Mutating a minibinder against cysteine dioxygenase

The starting design is a 68-residue minibinder modelled with two helices lying against its target, cysteine dioxygenase from Kickxellaceae. All structures and rankings here are computed, and no experiment has confirmed them.

Target: MTTDSATSSLLSTGSDKILVKTMKDLITSLNAVMGDEGLGDNLQTVRKVKQLMQSYTSHSRDWSHHAVYHEGTRYTRNLVDDGNGKYNLLILVWGENQSSPIHDHAGSHCMMKLLAGELDEDLFAWPKHGTEESGLKLKRTAPLKTNSVAYMHDNIGLHRIGNPSTKHKAVSLHLYSPPYDMCKTFNEKTGASAESSCSAERLTRLNGGSNSSAAHLHTQPITTVSARCQQQQQERQPESSITSFQLSI

Starting design: EPKYSEKEQIERIEDAAEEYKRDVEQDFEIVDFMMGGKLPKEEKAALTAEVIRENFEEFIRSVKEVLA

Co-folded model of the target and the binder:
Amino acid sequence: MTTDSATSSLLSTGSDKILVKTMKDLITSLNAVMGDEGLGDNLQTVRKVKQLMQSYTSHSRDWSHHAVYHEGTRYTRNLVDDGNGKYNLLILVWGENQSSPIHDHAGSHCMMKLLAGELDEDLFAWPKHGTEESGLKLKRTAPLKTNSVAYMHDNIGLHRIGNPSTKHKAVSLHLYSPPYDMCKTFNEKTGASAESSCSAERLTRLNGGSNSSAAHLHTQPITTVSARCQQQQQERQPESSITSFQLSI
Amino acid sequence: EPKYSEKEQIERIEDAAEEYKRDVEQDFEIVDFMMGGKLPKEEKAALTAEVIRENFEEFIRSVKEVLA
Repeated sequence: MTTDSATSSLLSTGSDKILVKTMKDLITSLNAVMGDEGLGDNLQTVRKVKQLMQSYTSHSRDWSHHAVYHEGTRYTRNLVDDGNGKYNLLILVWGENQSSPIHDHAGSHCMMKLLAGELDEDLFAWPKHGTEESGLKLKRTAPLKTNSVAYMHDNIGLHRIGNPSTKHKAVSLHLYSPPYDMCKTFNEKTGASAESSCSAERLTRLNGGSNSSAAHLHTQPITTVSARCQQQQQERQPESSITSFQLSI
Repeated sequence: EPKYSEKEQIERIEDAAEEYKRDVEQDFEIVDFMMGGKLPKEEKAALTAEVIRENFEEFIRSVKEVLA
């Protein structure tokens, strides 16, 4: 009864993309593909994770309960899965005409997928340390297309993500591996950097109940993203920090 | 009746083609970053071909979805 190749390819009707129909399927597949330490310097693992992210086709009923937005903020960061320390999977909701600051990724791999709305990515070169200059060099600007996956790493550069729409919010799915809770933001005109908290929104830890805007999200320690055995607690760092949303600004 | 008008089909296929180009460029950036130019020519050529093939298959899947 069992044939291997040209058939379901182990329950797939063509490509492995068919195996990832829900966010839960995506999380399961991500954990199956990553090694014990998450993403590192293995090219094939990085490409496979990007392909898994690509294979998920956005449908709002599957992710909308993660997409919490707070009126008056620029954007929110909502933890979907903590990856048991191997990665963080987040959903960001972007207010109309709002942008992130220009930022790095603390040495981690970043994969971004547009789930709804519109987003633009501005790519910048790193400022040079030995020569003071008057600002960052913009290398390119490109729109993200719905369901497409963008990759970023510090070796490529710095970026700013923005919602160009004045009418609609945008929603994006982000994977960071290794997880991190601090990154640098950069002033476009001067190139000056500052530390900023990048923690996902997990303002309360739930121990058997639902509370807060992300009641179904699991809680992580905000001081050490890779230390999943620690008590989750919010940590505020430079940059205005009313919420993690503002810190990413 | 068709899922999209002919004009909408053309626009969606053009969007898919731009996505294919971006995905290929991005995968090459990942290869360049991860490998740092250390691959032998033959391995780099094979990886380049794999990147193109995989992304082209995704492009074709997108076109089929538009035309269905």

On the binder's first helix, Q26 and I30 rest against target K50 and Y151, F33 meets target H153 and N155, and V31, M34 and M35 gather around target L43. Binder D15, D27 and E29 form salt bridges with target K145, K50 and R140, respectively. From the second helix, E54 pairs with target R47 and E58 with target K17.

Each round mutates the working design, the best so far, and is compared with it. Mutations carry forward only when the variant ranks higher.

Round 1. What do Q26L, F33Q and V51Y do together?

Result: The ranking stays about level. Binder Q26 had hydrogen-bonded to the backbone of target Y151, F33 lay against target H153 and N155, and V51 grazed target R47. The variant cannot be placed reliably, so contacts do not explain the tie.

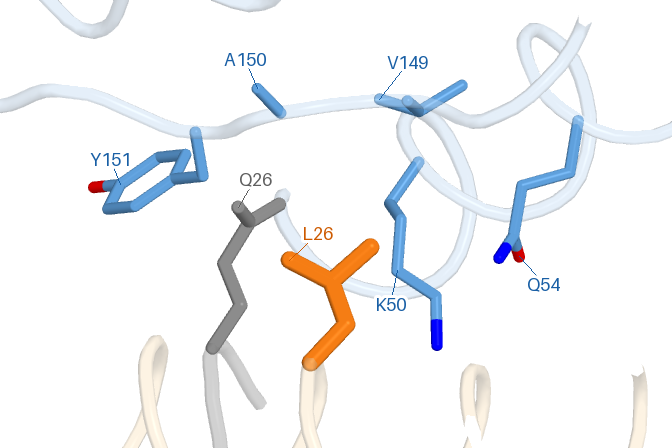
Q26L near target K50, A150 and Y151, with the old side chain gray, the new one orange and target residues blue. Dashes in these pictures mark polar contacts in a single prediction; the description keeps to bonds found in a majority of the models.

Round 2. How do Q26S and E29K fare?

Result: The pair ranks lower, and its position on the target is uncertain. Serine may be too short for glutamine's contacts, and lysine puts a positive charge where E29 paired with target R140. Either could be responsible.

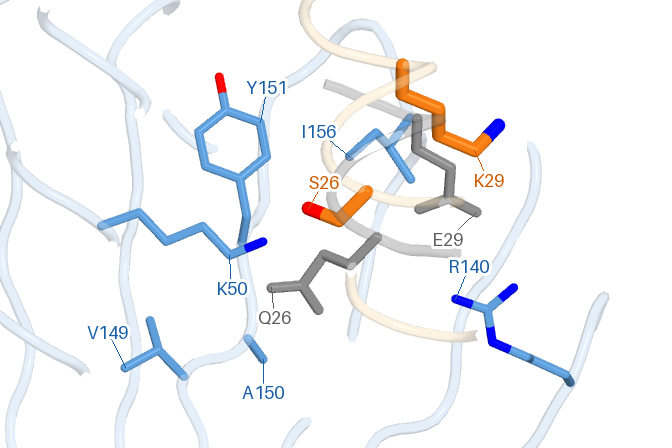
Q26S and E29K near target K50, R140, Y151 and I156.

Round 3. What follows from F33M?

Result: It ranks far higher and becomes the working design. Methionine keeps phenylalanine's contacts with target H153 and N155 and adds target Y151 and I156. The binder shifts, bringing E29 against target I156 and taking M34 off target N42. A flexible nonpolar chain probably fits this patch better than a rigid ring.

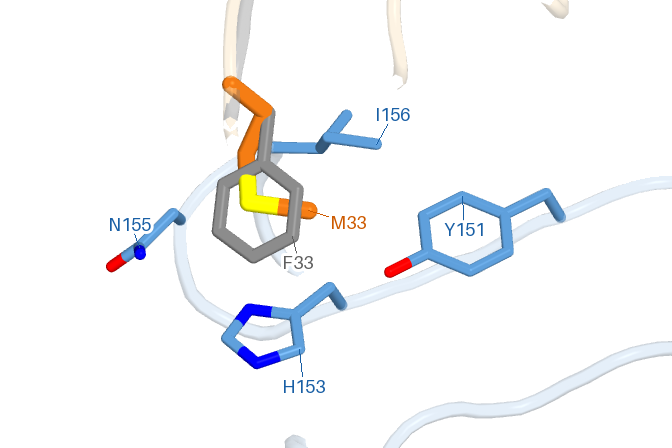
F33M among target Y151, H153, N155 and I156, with the old binder overlaid on the new pose.

Round 4. Where do E19R and E54D leave the design?

Result: It ranks higher, and both mutations are kept. Binder position 19 still rests on target S148. In a shifted pose, D54 retains the salt bridge to target R47 and hydrogen bond to target Q51, but lacks E54's bond to the backbone of target S12. These contacts do not reveal which mutation helps.

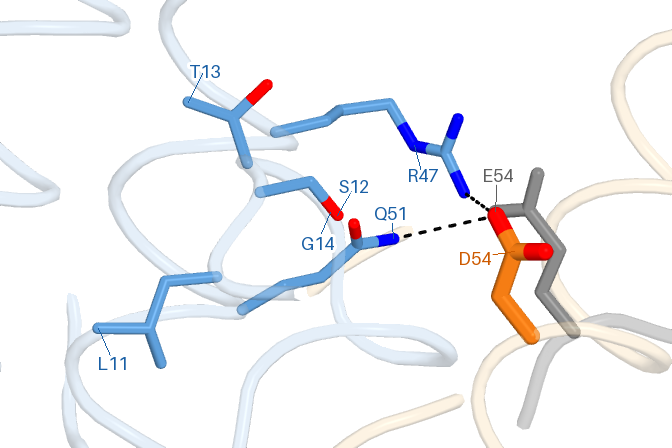
E54D beside target S12, R47 and Q51.

Round 5. What happens with I30S?

Result: The design ranks far lower. Isoleucine packed from the first helix against target K50 and Y151. Small, polar serine presumably cannot cover that surface, though the variant has no dependable pose to check.

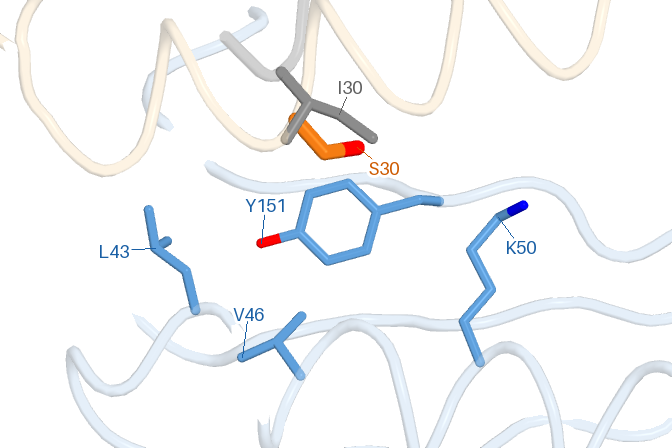
I30S near target L43, V46, K50 and Y151.

Round 6. What is the effect of M34A with E65N?

Result: Together they rank far lower, with no clear placement. Binder M34 nestled among target D41, L43, V46 and H109, whereas E65 had no consistent partner. Lost methionine packing is the likelier cause, but this round cannot separate the two.

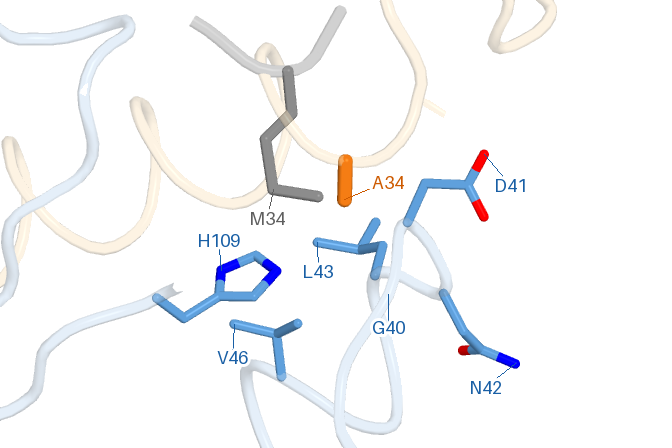
M34A among target D41, L43, V46 and H109.

Round 7. How does E58I compare?

Result: It ranks higher and joins the working design. By now, binder E58 only skims target Q54 and S55, while isoleucine packs against that glutamine. This spot on the second helix seems to suit nonpolar bulk better than a loosely engaged charge.

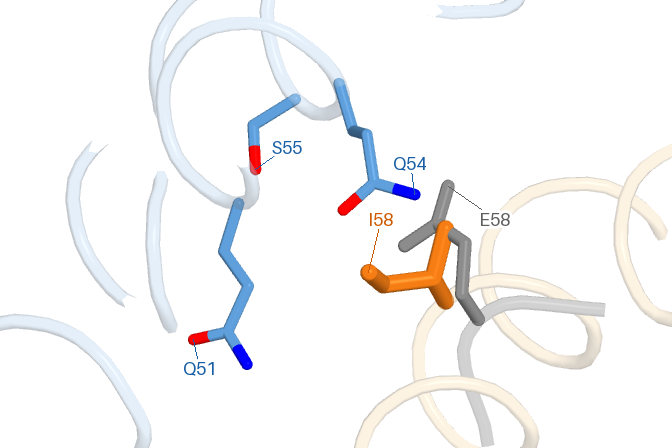
E58I beside target Q51, Q54 and S55.

Round 8. What comes of D23K and E29D?

Result: This variant ranks far lower, and its pose is unresolved. Binder D23 made a salt bridge with target K50 and a hydrogen bond with target Q54, so a lysine there may be repelled. Shortening E29 could also cost its contact with target I156.

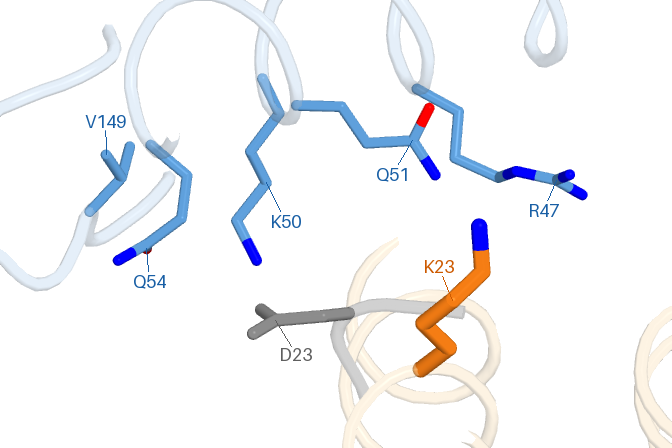
D23K near target R47, K50 and Q54.

Round 9. How does the design respond to R19Y and V51D?

Result: It ranks lower. Binder position 19 trades target S148 for target P143, L144 and K145, including a backbone hydrogen bond, and D51 gains a salt bridge to target R47. However, the binder moves: D23 and Q26 lose hydrogen bonds to target Q54 and K50, respectively, and binder L47 leaves target L43. Those losses may outweigh the local gains.

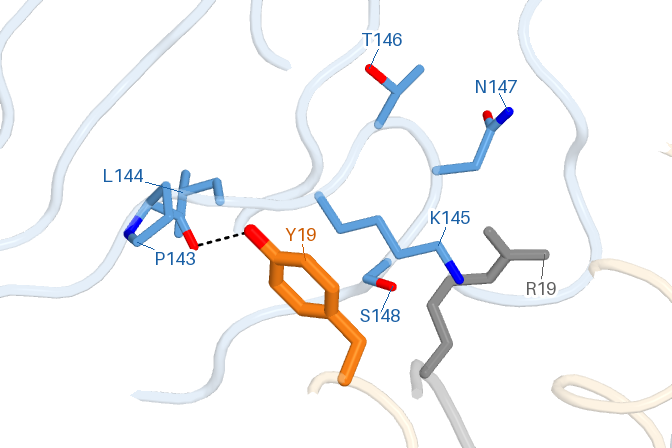
R19Y near target P143, L144, K145 and S148.

Round 10. What about P40S, V51I and R61Q?

Result: The trio ranks higher and is carried forward. Binder loop position 40 still has no stable contact, position 51 still grazes target R47, and Q61 gives up arginine's faint contacts around target K17. As the pose shifts, binder R19, D23 and I58 gain packing against target N147, Q54 and Q51, respectively. Removing a positive charge near target K17 might help, but no mutation can be credited alone.

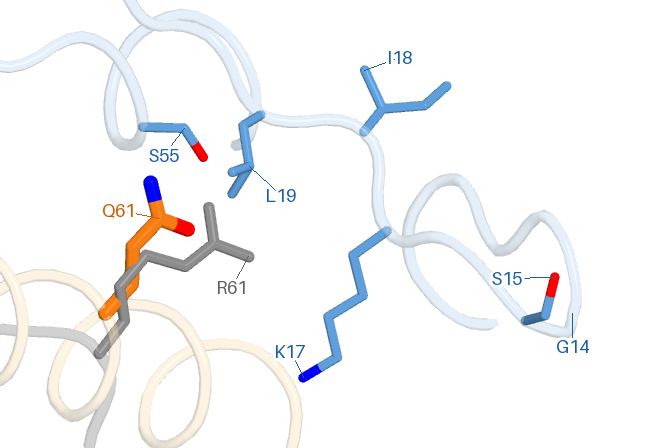
R61Q near target S15, K17, L19 and S55.

Round 11. What does I58L do?

Result: The rank is essentially unchanged, so I58 stays. Leucine touches target Q54 and S55 instead of Q51 and Q54. Binder D23 loses its packing on target Q54, and Q26 its bond to the target Y151 backbone. Either nonpolar side chain appears adequate.

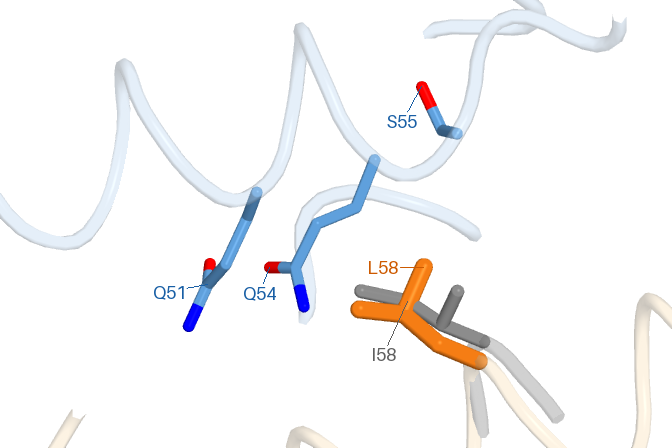
I58L beside target Q51, Q54 and S55.

Round 12. How does M35E fare?

Result: It ranks about the same and is not kept. Glutamate leans on target L43 as methionine did, suggesting that its carbon stem supplies enough contact.

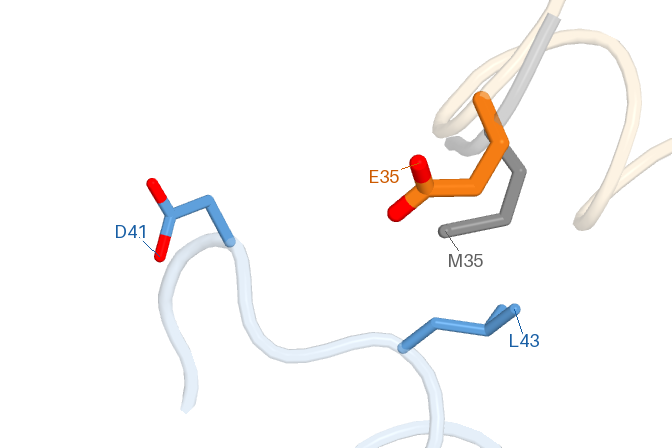
M35E beside target D41 and L43.

Round 13. Where does M33T place?

Result: Far lower than the working design. Threonine still meets target H153, N155 and I156 but misses target Y151, probably because it is too short. Elsewhere, binder R22 gains contact with target K145, while D23 loses its salt bridge to target K50 and E65 a hydrogen bond to target T57.

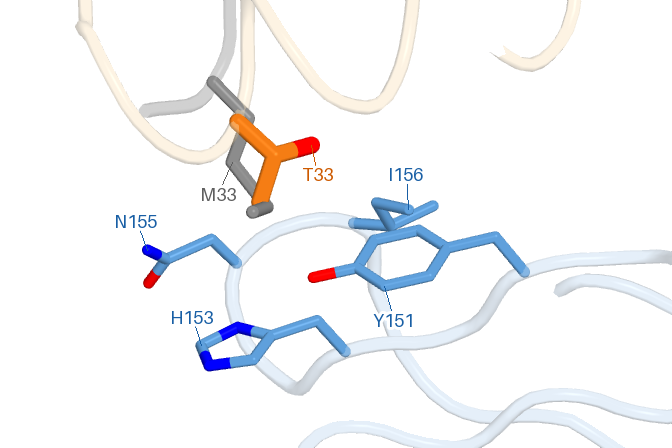
M33T among target Y151, H153, N155 and I156.

Round 14. What happens when V31R accompanies D54S?

Result: The combination ranks far lower. Binder R31 still touches target L43, but brings a charge to a nonpolar neighbour. S54 hydrogen-bonds to target R47 and Q51 without aspartate's salt bridge. Binder D23, Q26 and E29 also lose interactions with target Q54, Y151 and R140, respectively. Either mutation could account for the drop.

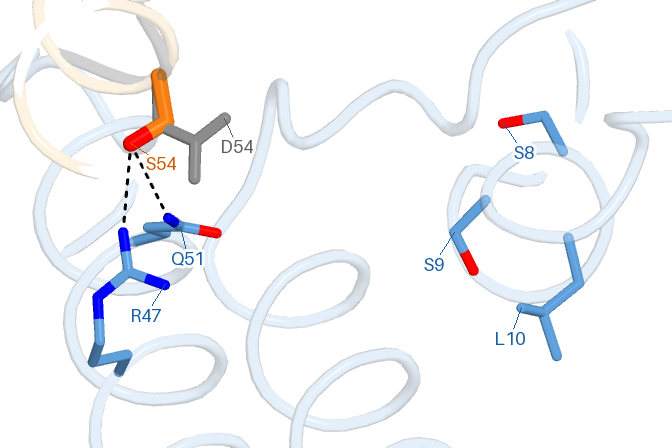
D54S near target R47 and Q51.

Round 15. What does E65N do alone?

Result: The ranking holds steady, and E65 remains. Both side chains hydrogen-bond to target T57, so the charge seems dispensable. This points to M34A as the problem in round 6, although the working design has changed since.

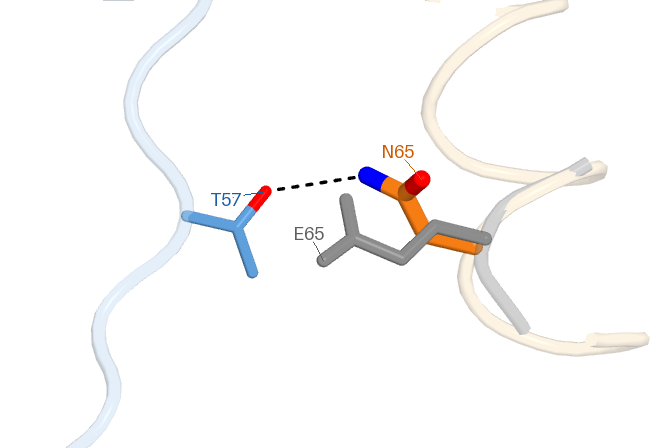
E65N beside target T57.

Round 16. What is the effect of R22K?

Result: The two designs rank about equally, and R22 stays. Arginine only brushes target L144 and S148, and lysine finds no lasting contact, so there is probably little to lose.

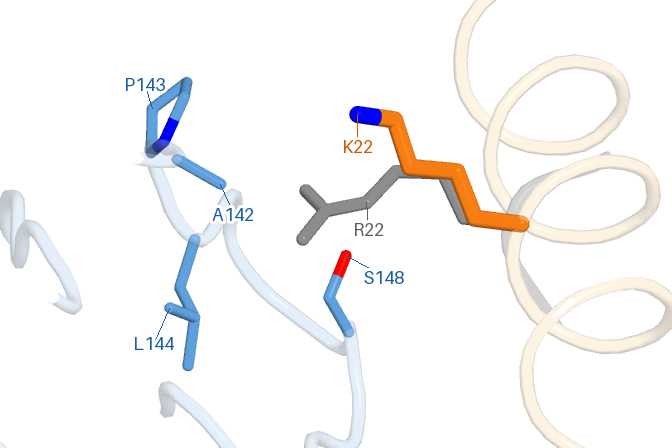
R22K near target L144 and S148.

The best design overall comes from round 10. It carries E19R, F33M, P40S, V51I, E54D, E58I and R61Q, ranks far higher than the start, and has a confidently predicted interface.

Final design: EPKYSEKEQIERIEDAAERYKRDVEQDFEIVDMMMGGKLSKEEKAALTAEIIRDNFEIFIQSVKEVLA

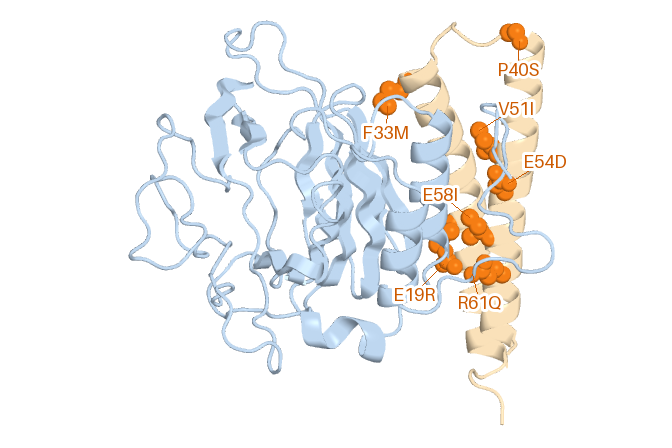
The final complex, with the target pale blue, the binder pale orange and side chains that differ from the start as orange spheres.

The predictions favor substantial nonpolar side chains along the binder's first helix: isoleucine at 30 against target K50 and Y151, methionine at 33 reaching target Y151 and I156, and probably methionine at 34 beside target L43 and V46. On the second helix, they favor isoleucine or leucine at 58 against target Q54.

Around this packing, the modelled interface sets binder acids against target bases: D23 and D27 with target K50, E29 with target R140, and D54 with target R47. Support for these is less direct, since D27 is never varied and the others change only in combinations. Binder positions 22, 35 and 65 tolerate the substitutions tried. The predictions argue against small side chains at 30, 33 and probably 34, against phenylalanine at 33 and, more tentatively, against positive charges at 23, 29 or 31 and losing the acid at 54.